# Reading an Interface: Nanobody Edits Against a GNAT Acetyltransferase

The binder covered a mixed patch of its target: the end of a helix and the loop after it, a second loop rich in polar groups, and the edges of nearby strands. Nonpolar side chains, exposed backbone and charged groups lay close together there. The target was a GNAT-family acetyltransferase from Anaerofustis, a member of a family of enzymes that transfer acetyl groups from acetyl-CoA. The binder was a nanobody, numbered sequentially along its chain.

Structures and binding outcomes alike were computed, not measured, and should not be read as experimental findings.

Target sequence: MNKIKIRFAEENDSNEILDIYTPYILNTPITFEYDRPDEEEFKNRIVKTKKLYPYLVYTIDSRIIGYAYASQYKNRKAYDYTAEISIYIKEGYKGKHIGQNLYMSLIEILKLQNLQLLYACITIHPTLKSSDFHKKLGFKEIGYFEKSGFKDGQWYDTAWYSLEIGDFKPNPKEFIPINKINKEKLNKIFRKYEEAINK

Starting binder sequence: QVQLVESGGGSVQAGGSLRLSCAASGYTDSILSMAWFRQAPGKGDERVAVITRESGRTNYADSVKGRFTISQDNAKNTVYLQMNSLKPEDTALYYCASYRYEPPGGLELNWGQGTQVTVSS

Co-folded model of the target and the binder:
Amino acid sequence: MNKIKIRFAEENDSNEILDIYTPYILNTPITFEYDRPDEEEFKNRIVKTKKLYPYLVYTIDSRIIGYAYASQYKNRKAYDYTAEISIYIKEGYKGKHIGQNLYMSLIEILKLQNLQLLYACITIHPTLKSSDFHKKLGFKEIGYFEKSGFKDGQWYDTAWYSLEIGDFKPNPKEFIPINKINKEKLNKIFRKYEEAINK
Amino acid sequence: QVQLVESGGGSVQAGGSLRLSCAASGYTDSILSMAWFRQAPGKGDERVAVITRESGRTNYADSVKGRFTISQDNAKNTVYLQMNSLKPEDTALYYCASYRYEPPGGLELNWGQGTQVTVSS
Repeated sequence: MNKIKIRFAEENDSNEILDIYTPYILNTPITFEYDRPDEEEFKNRIVKTKKLYPYLVYTIDSRIIGYAYASQYKNRKAYDYTAEISIYIKEGYKGKHIGQNLYMSLIEILKLQNLQLLYACITIHPTLKSSDFHKKLGFKEIGYFEKSGFKDGQWYDTAWYSLEIGDFKPNPKEFIPINKINKEKLNKIFRKYEEAINK
Repeated sequence: QVQLVESGGGSVQAGGSLRLSCAASGYTDSILSMAWFRQAPGKGDERVAVITRESGRTNYADSVKGRFTISQDNAKNTVYLQMNSLKPEDTALYYCASYRYEPPGGLELNWGQGTQVTVSS
């Protein structure tokens, strides 16, 4: 019987998360990172993200099988209502169900933070299977940037997808850092998506 | 729907060499990279070598660096593992895997059935 949990990442998770990320760095163009970051640098990335944004892990029997997080889109106050989201699944696992539960958990949390708009950046190449997954979640392609990344001696296009998660009122509520979000609401979101998987 | 067929396994004395092959067929256009894994008796799976299909970038487990070499012939959809300076601890079922992207955020593997390598002291 597999016990599935969705929770916030902790500093001690950093090496396990980095081990999930590393094949994407070394074996694919899915990330444009060139080299595996050292363990202290990677831990510091998680700590920095967690100051303002959710950094989630999906576990099966206490082992991390996937992770997802949001990050600042651009460093200007006018962009504080927009975040970029990223997801990675441990090699050998099918991403659809794990990714769906991570994304939905992340999106619900980001709504509580008064974010209005989410972006996802997708590398485009003939060997990378296209997916209806983002479109089925309501994401729309908003940009296609030819030859915007270079890795392993090759140029790659990127496609940007957006999801509107707020109502864009004239007087929007201010962004709320993750550590100021009501913990009972957060736990309810986690239980919701854990129960959907567990039956 | 990629089929992977390994060959080249067998028995060899410590210090010897073997060359494994893995032929891929079916829907090979989606393959990002190919890998060799091994499973020793009583141990979990170990990824020993990976090669990216398009760029040829290679990566090795620390346990085999300098002794094993992965290579590919993309015209034949085949990858190779040259295993030199073999040790008894290299005894394992060696099997080939192909990586493909499974959005969102996933890497899925298709597995071969494997070929046995036995290294005697």

In the starting model, CDR2 lay over target residues L26, N27, D152 and Q154. CDR1 placed L32 against T28, T127 and L128. CDR3 reached furthest, touching Y24, I30, E91, K129, S131 and F133. Two salt bridges framed the patch: binder R47 with target E91, and binder R57 with target D152.

Each step below altered the parent sequence, meaning the best design so far. Before reading on at each heading, try to guess the outcome.

## Step 1: E54N

Position 54 sat in CDR2. The binder was altered by E54N, and its predicted grip on the target was thereby kept about as it was. The parent sequence stayed in place. E54 had hydrogen-bonded to target H125 and packed against Q154; N54 kept only the Q154 contact, while neighboring S55 gained contact with D152. The new contact may have offset the lost one.

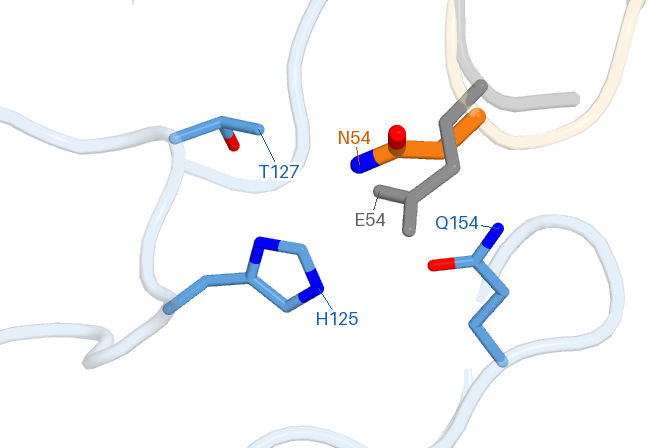
Close-up of E54N, with the old side chain in gray, the new one in orange, and target residues H125, T127 and Q154 in blue. The close-ups each come from a single predicted structure, whose polar contacts are dashed; the description keeps to bonds found in a majority of the models.

## Step 2: S55N

The next edit was one position along in CDR2. From what the model said, S55N likely had no real effect on binding, and it was not carried forward. S55 had made only marginal contact with target D152 and Q154. N55 hydrogen-bonded to the backbone of D152 and packed against that residue, but binder E108, in CDR3, lost its contact with K94. A gain at one edge perhaps balanced a loss at another.

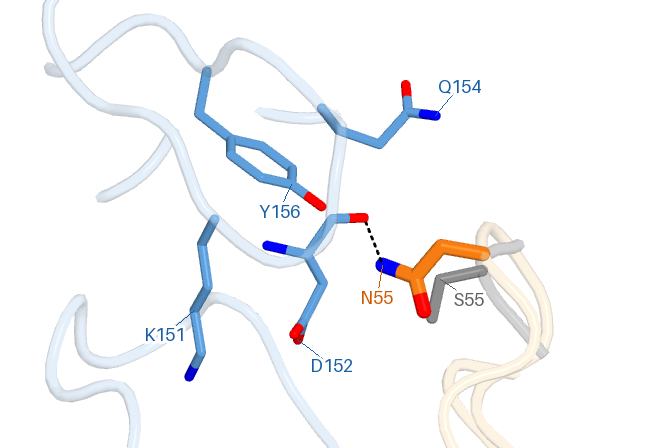
Close-up of S55N, showing target residues K151, D152, Q154 and Y156.

## Step 3: V50Y and P103S

This step joined a CDR2 edit, V50Y, to a CDR3 edit, P103S. Under the pair, the predicted interface became much weaker, and the parent sequence was kept. V50 had packed against target N27, and P103 against S131. The model could not place either new side chain reliably, so the contacts do not explain the drop, nor can it be assigned to one edit. Y50 was much bulkier than valine, and S103 smaller and more polar than proline.

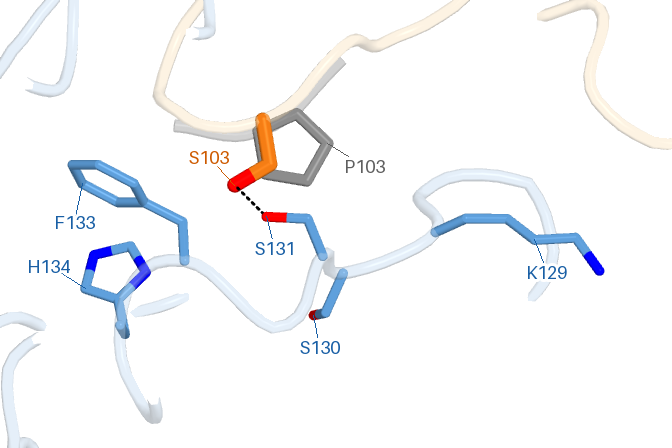
Close-up of P103S, showing target residues K129, S130, S131, F133 and H134.

## Step 4: N59T and L109Y

N59T lay in CDR2 and L109Y near the end of CDR3. The predicted affinity conferred by the two edits trailed that of the parent sequence by a wide margin, so neither was kept. N59 had touched target L26, and L109 had packed against E91. Neither replacement settled into a dependable position in the model. The contacts therefore leave the cause open, as well as each edit's share in it.

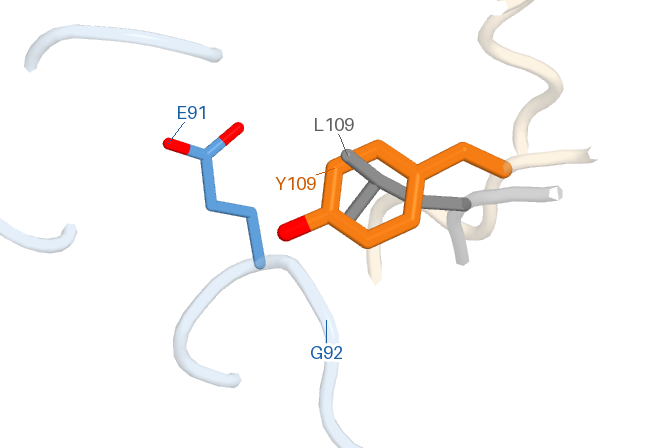
Close-up of L109Y, showing target residues E91 and G92.

## Step 5: G105L and L109I

Both edits fell in CDR3. The G105L and L109I variant, set against the parent sequence, was predicted to be a weaker binder of the target, and it was set aside. G105 had worked through its backbone, which hydrogen-bonded to target Y24 and I89. L109 had packed against E91. Neither new side chain was placed with confidence. One possible reason is that leucine's bulk was hard to fit where glycine had none, though the paired edit clouds the reading.

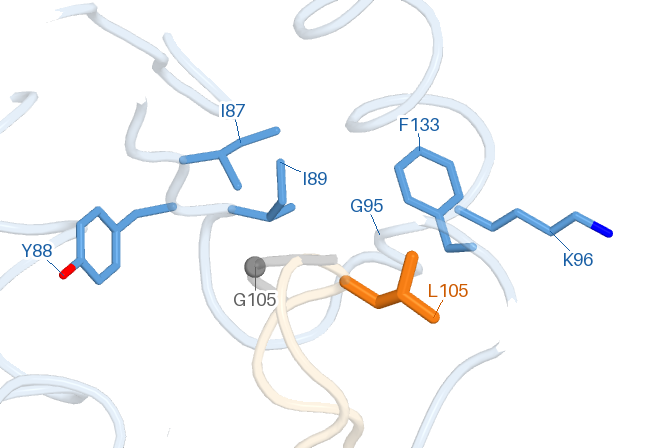
Close-up of G105L, with the variant laid onto the earlier design's pose and target residues I87, Y88, I89, G95, K96 and F133 shown.

## Step 6: T52V and E54N

Here E54N returned, joined by T52V, also in CDR2. With both in place, binding to the target was predicted to be stronger than for the parent sequence, and both edits were carried forward. V52 kept the packing of T52 against target N27. N54 now hydrogen-bonded to Q154, giving up the link to H125. Binder S33 gained contact with N27, and S55 with D152. Since E54N alone had made little difference, T52V probably mattered, by itself or in combination; a less polar side chain may have suited that spot.

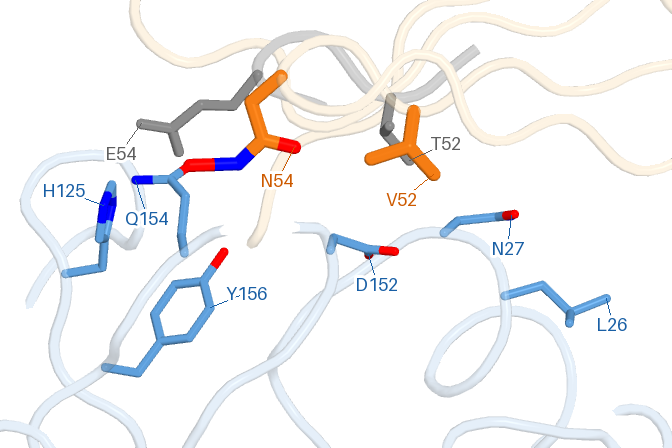
Close-up of E54N and T52V, showing target residues L26, N27, H125, D152, Q154 and Y156.

## Step 7: N59G

This single edit revisited position 59 in CDR2. The binder was altered by N59G, and its predicted grip on the target was thereby loosened. The parent sequence remained. N59 had packed against target L26; G59 held no steady contact, and binder P104 also lost its touch on K96. The likeliest reason is simple: glycine has no side chain with which to cover L26.

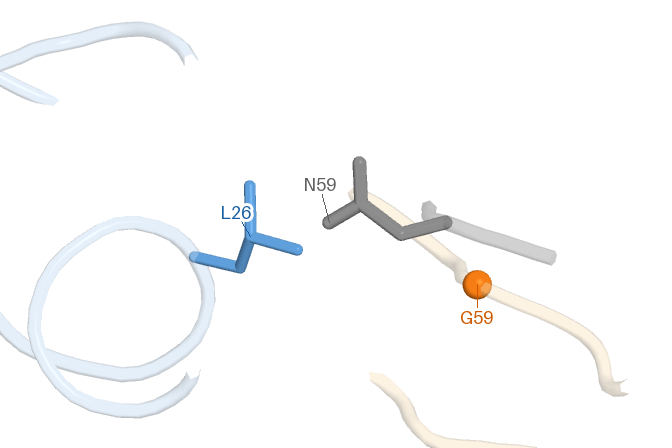
Close-up of N59G, showing target residue L26.

## Step 8: V52T and N54S

This step restored threonine at position 52 and tried serine at 54. From what the model said, V52T and N54S together likely diminished binding, and the parent sequence was retained. T52 hydrogen-bonded to the backbone of target N27 where V52 had packed. At 54, the side-chain bond to Q154 gave way to one from the binder's backbone. Binder E102 lost its salt bridge with K129, a plausible cost, though the two edits cannot be separated.

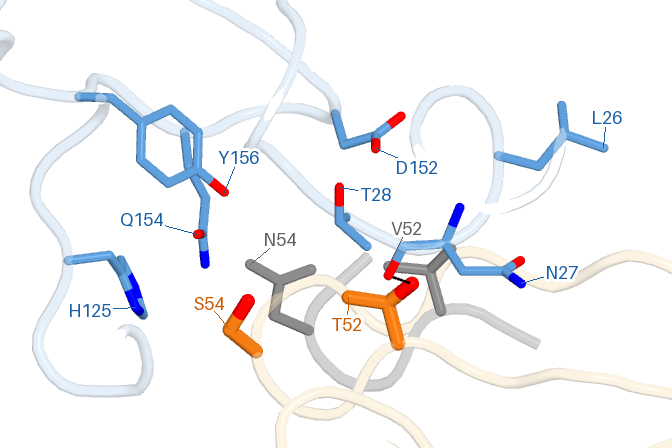
Close-up of V52T and N54S, showing target residues L26, N27, T28, H125, D152, Q154 and Y156.

## Step 9: D29N and L107I

D29N lay in CDR1 and L107I in CDR3. Under these edits, the predicted interface with the target became much weaker, and neither was adopted. D29 had made only a faint contact with target T127. L107 had been far busier, packing against P23, Y24, T28 and E91 while its backbone bonded with G92. Neither new residue was modelled in a trustworthy position, so the contacts do not show why the pair failed to hold up.

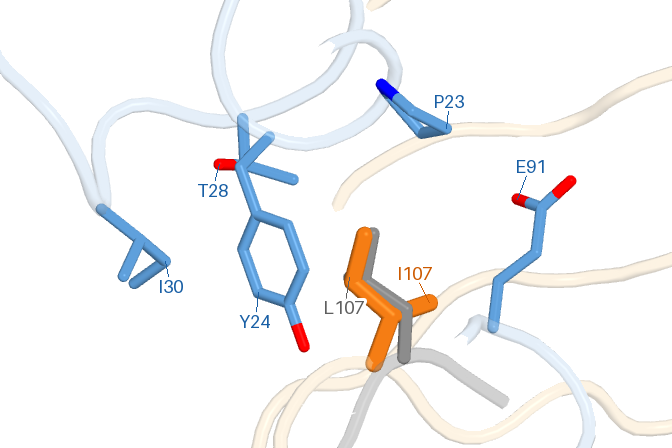
Close-up of L107I, showing target residues P23, Y24, T28, I30 and E91.

## Step 10: V52I and P103T

V52I enlarged a CDR2 side chain, while P103T put a polar one in CDR3. The predicted affinity conferred by the pair trailed far behind that of the parent sequence, which was kept. I52 still packed against target N27, but T103 lost the steady contacts P103 had made with K129 and S131. Binder S33 also let go of N27. The lost CDR3 packing may have contributed, without ruling out a cost from I52.

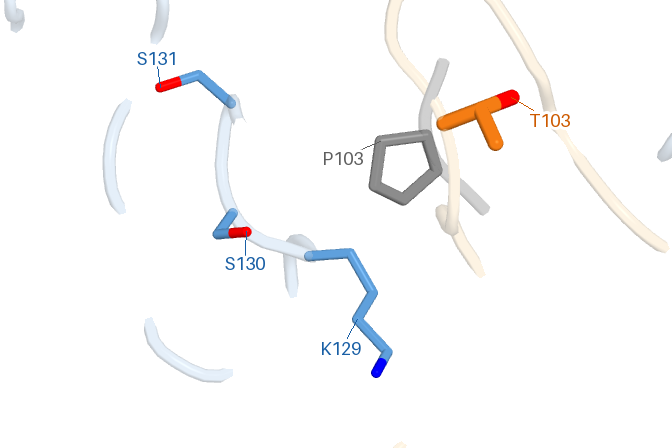
Close-up of P103T, showing target residues K129, S130 and S131.

## Step 11: S55A and Y99D

S55A removed a hydroxyl in CDR2, and Y99D replaced an aromatic residue in CDR3 with an acid. The variant, set against the parent sequence, was predicted to be a much weaker binder of the target, and was dropped. S55 had packed against target D152; Y99 had both packed against and hydrogen-bonded to E91. Neither replacement was positioned reliably. A negative charge near acidic E91 would be expected to be unfavorable, but S55A may have played a part.

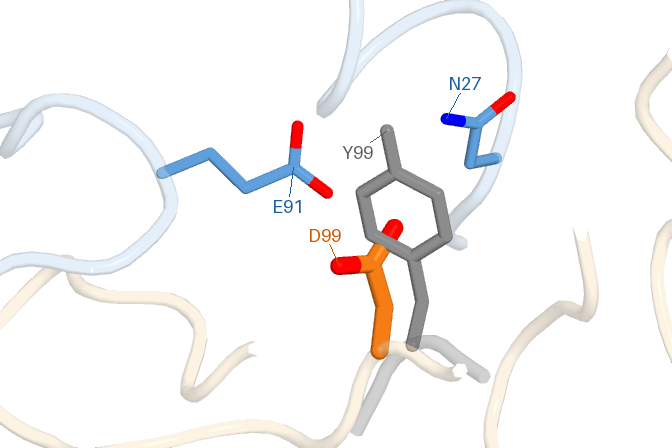
Close-up of Y99D, showing target residues N27 and E91.

## Step 12: E108Y

This lone edit sat late in CDR3. With E108Y in place, binding to the target was predicted to be stronger than for the parent sequence, and the edit was carried forward. E108 had scarcely met target K94. Y108 packed against Y93 and K94 and hydrogen-bonded to the backbone of G95. The gain came even though binder E102 lost its salt bridge with K129. Tyrosine's larger aromatic surface probably helped.

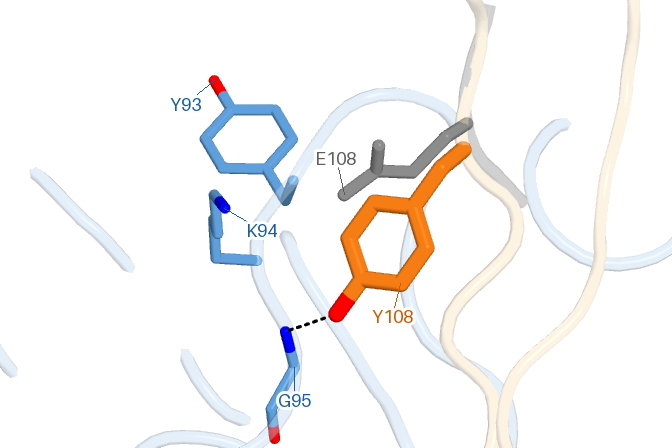
Close-up of E108Y, showing target residues Y93, K94 and G95.

## Step 13: L32F and P103I

L32F changed CDR1, and P103I changed CDR3. The binder was altered by both, and its predicted grip on the target was thereby tightened; both edits were carried forward. L32 had packed against target T28 and H125, whereas F32 also reached N27, P29 and D152. I103 exchanged S131 for I122 and H134 and kept L128. Both new side chains were nonpolar and well supplied with neighbors, which may explain the gain, but their shares remain unknown.

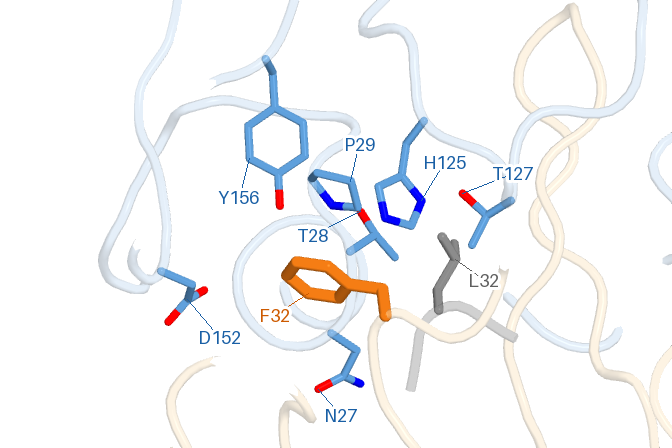
Close-up of L32F, showing target residues N27, T28, P29, H125, T127, D152 and Y156.

## Step 14: N54S and P104M

Serine returned at CDR2 position 54, this time with P104M in CDR3. From what the model said, the two edits likely enhanced binding, and both were carried forward. S54 kept the hydrogen bond to the backbone of target D152 and added bonding and packing with Q154. P104 had touched G99 and F133; M104 packed instead against Y103, A120, H134 and F139. Methionine's longer nonpolar side chain may have filled that area better, though S54 could share the credit.

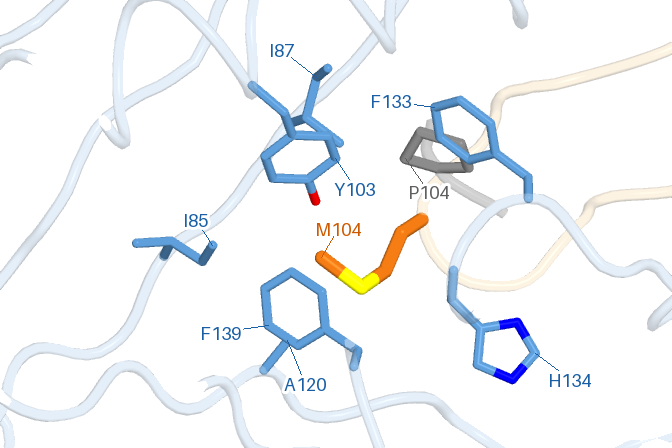
Close-up of P104M, showing target residues I85, I87, Y103, A120, F133, H134 and F139.

## Step 15: F32Y and I103P

F32Y added a hydroxyl in CDR1, and I103P restored proline in CDR3. Under these edits, the predicted interface became much weaker, and the parent sequence stood. Y32 gained a hydrogen bond to target D152 but lost contact with H125. P103 gave up the packing I103 had made with I122, L128, H134 and Y161, leaving only slight contact with S131 and F133. That lost nonpolar packing is a reasonable suspect, although F32Y was not tested separately.

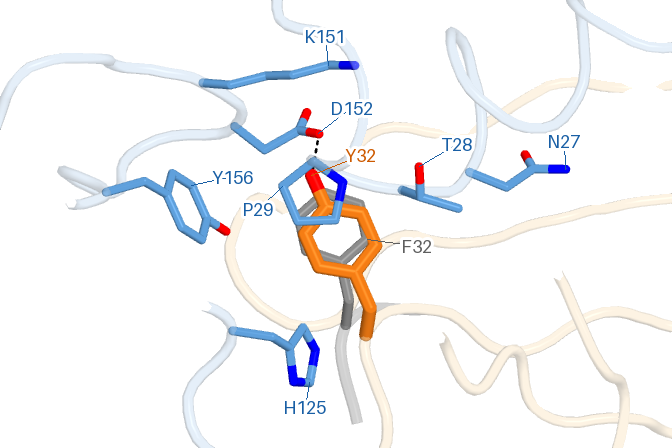
Close-up of F32Y, showing target residues N27, T28, P29, H125, K151, D152 and Y156.

## Step 16: S30A

This edit trimmed a CDR1 side chain. The predicted affinity conferred by S30A about equaled that of the parent sequence, so the edit was not carried forward. A30 kept the packing against target P126 but lost the backbone hydrogen bond to T127, while binder D29 gained contact with P126. The serine hydroxyl had no listed contact of its own, which fits the small effect.

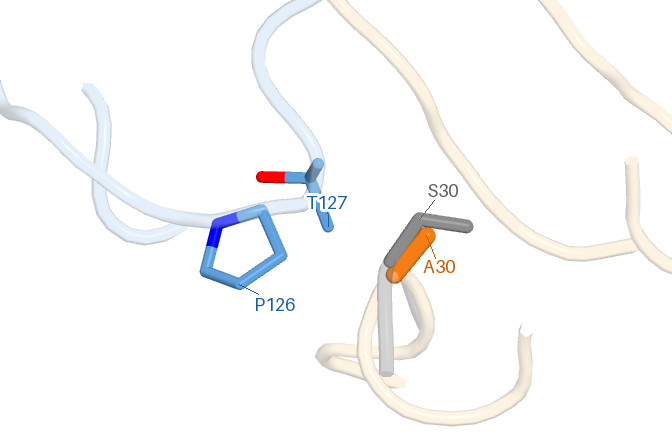
Close-up of S30A, showing target residues P126 and T127.

## The Final Design

The best design was the parent sequence left standing after the last step. It carried L32F, T52V, E54S, P103I, P104M and E108Y, and was predicted to bind far better than the starting binder.

Final binder sequence: QVQLVESGGGSVQAGGSLRLSCAASGYTDSIFSMAWFRQAPGKGDERVAVIVRSSGRTNYADSVKGRFTISQDNAKNTVYLQMNSLKPEDTALYYCASYRYEIMGGLYLNWGQGTQVTVSS

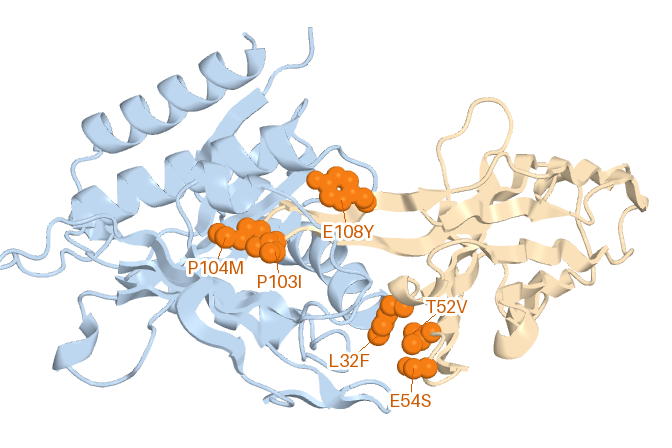
The whole final complex, with the target in pale blue, the binder in pale orange, and the side chains that differ from the start as orange spheres.

## What This Target Wants From a Binder

The predictions favored nonpolar reach from CDR3. Position 103 did best with isoleucine, set among target I122, L128, H134 and Y161; serine, threonine and proline there all appeared in much weaker variants, though always beside another edit. Methionine at 104 found a similar setting near Y103, A120, H134 and F139. At 32, phenylalanine accompanied a gain and tyrosine a loss, again in pairs, so the preference is tentative.

CDR2 called for finer matching. Valine at 52 was favored over threonine, and isoleucine remained unresolved. Position 54 tolerated several polar residues, with serine in the final design bonding to D152 and Q154. Position 59 needed a side chain: glycine alone weakened predicted binding. R57 and R47, never edited, supplied positive charge opposite target D152 and E91.

Tyrosine at 108 was the clearest single gain, yet the final model listed no confident contact for it, so its role there is uncertain. Y99, bonded to N27 and E91, and L107, packed near Y24, T28 and E91, looked worth keeping, since changes there came with large predicted losses. The predictions also advise caution about adding bulk at 50 or 105, or acid near E91. None of those warnings was tested by an edit on its own.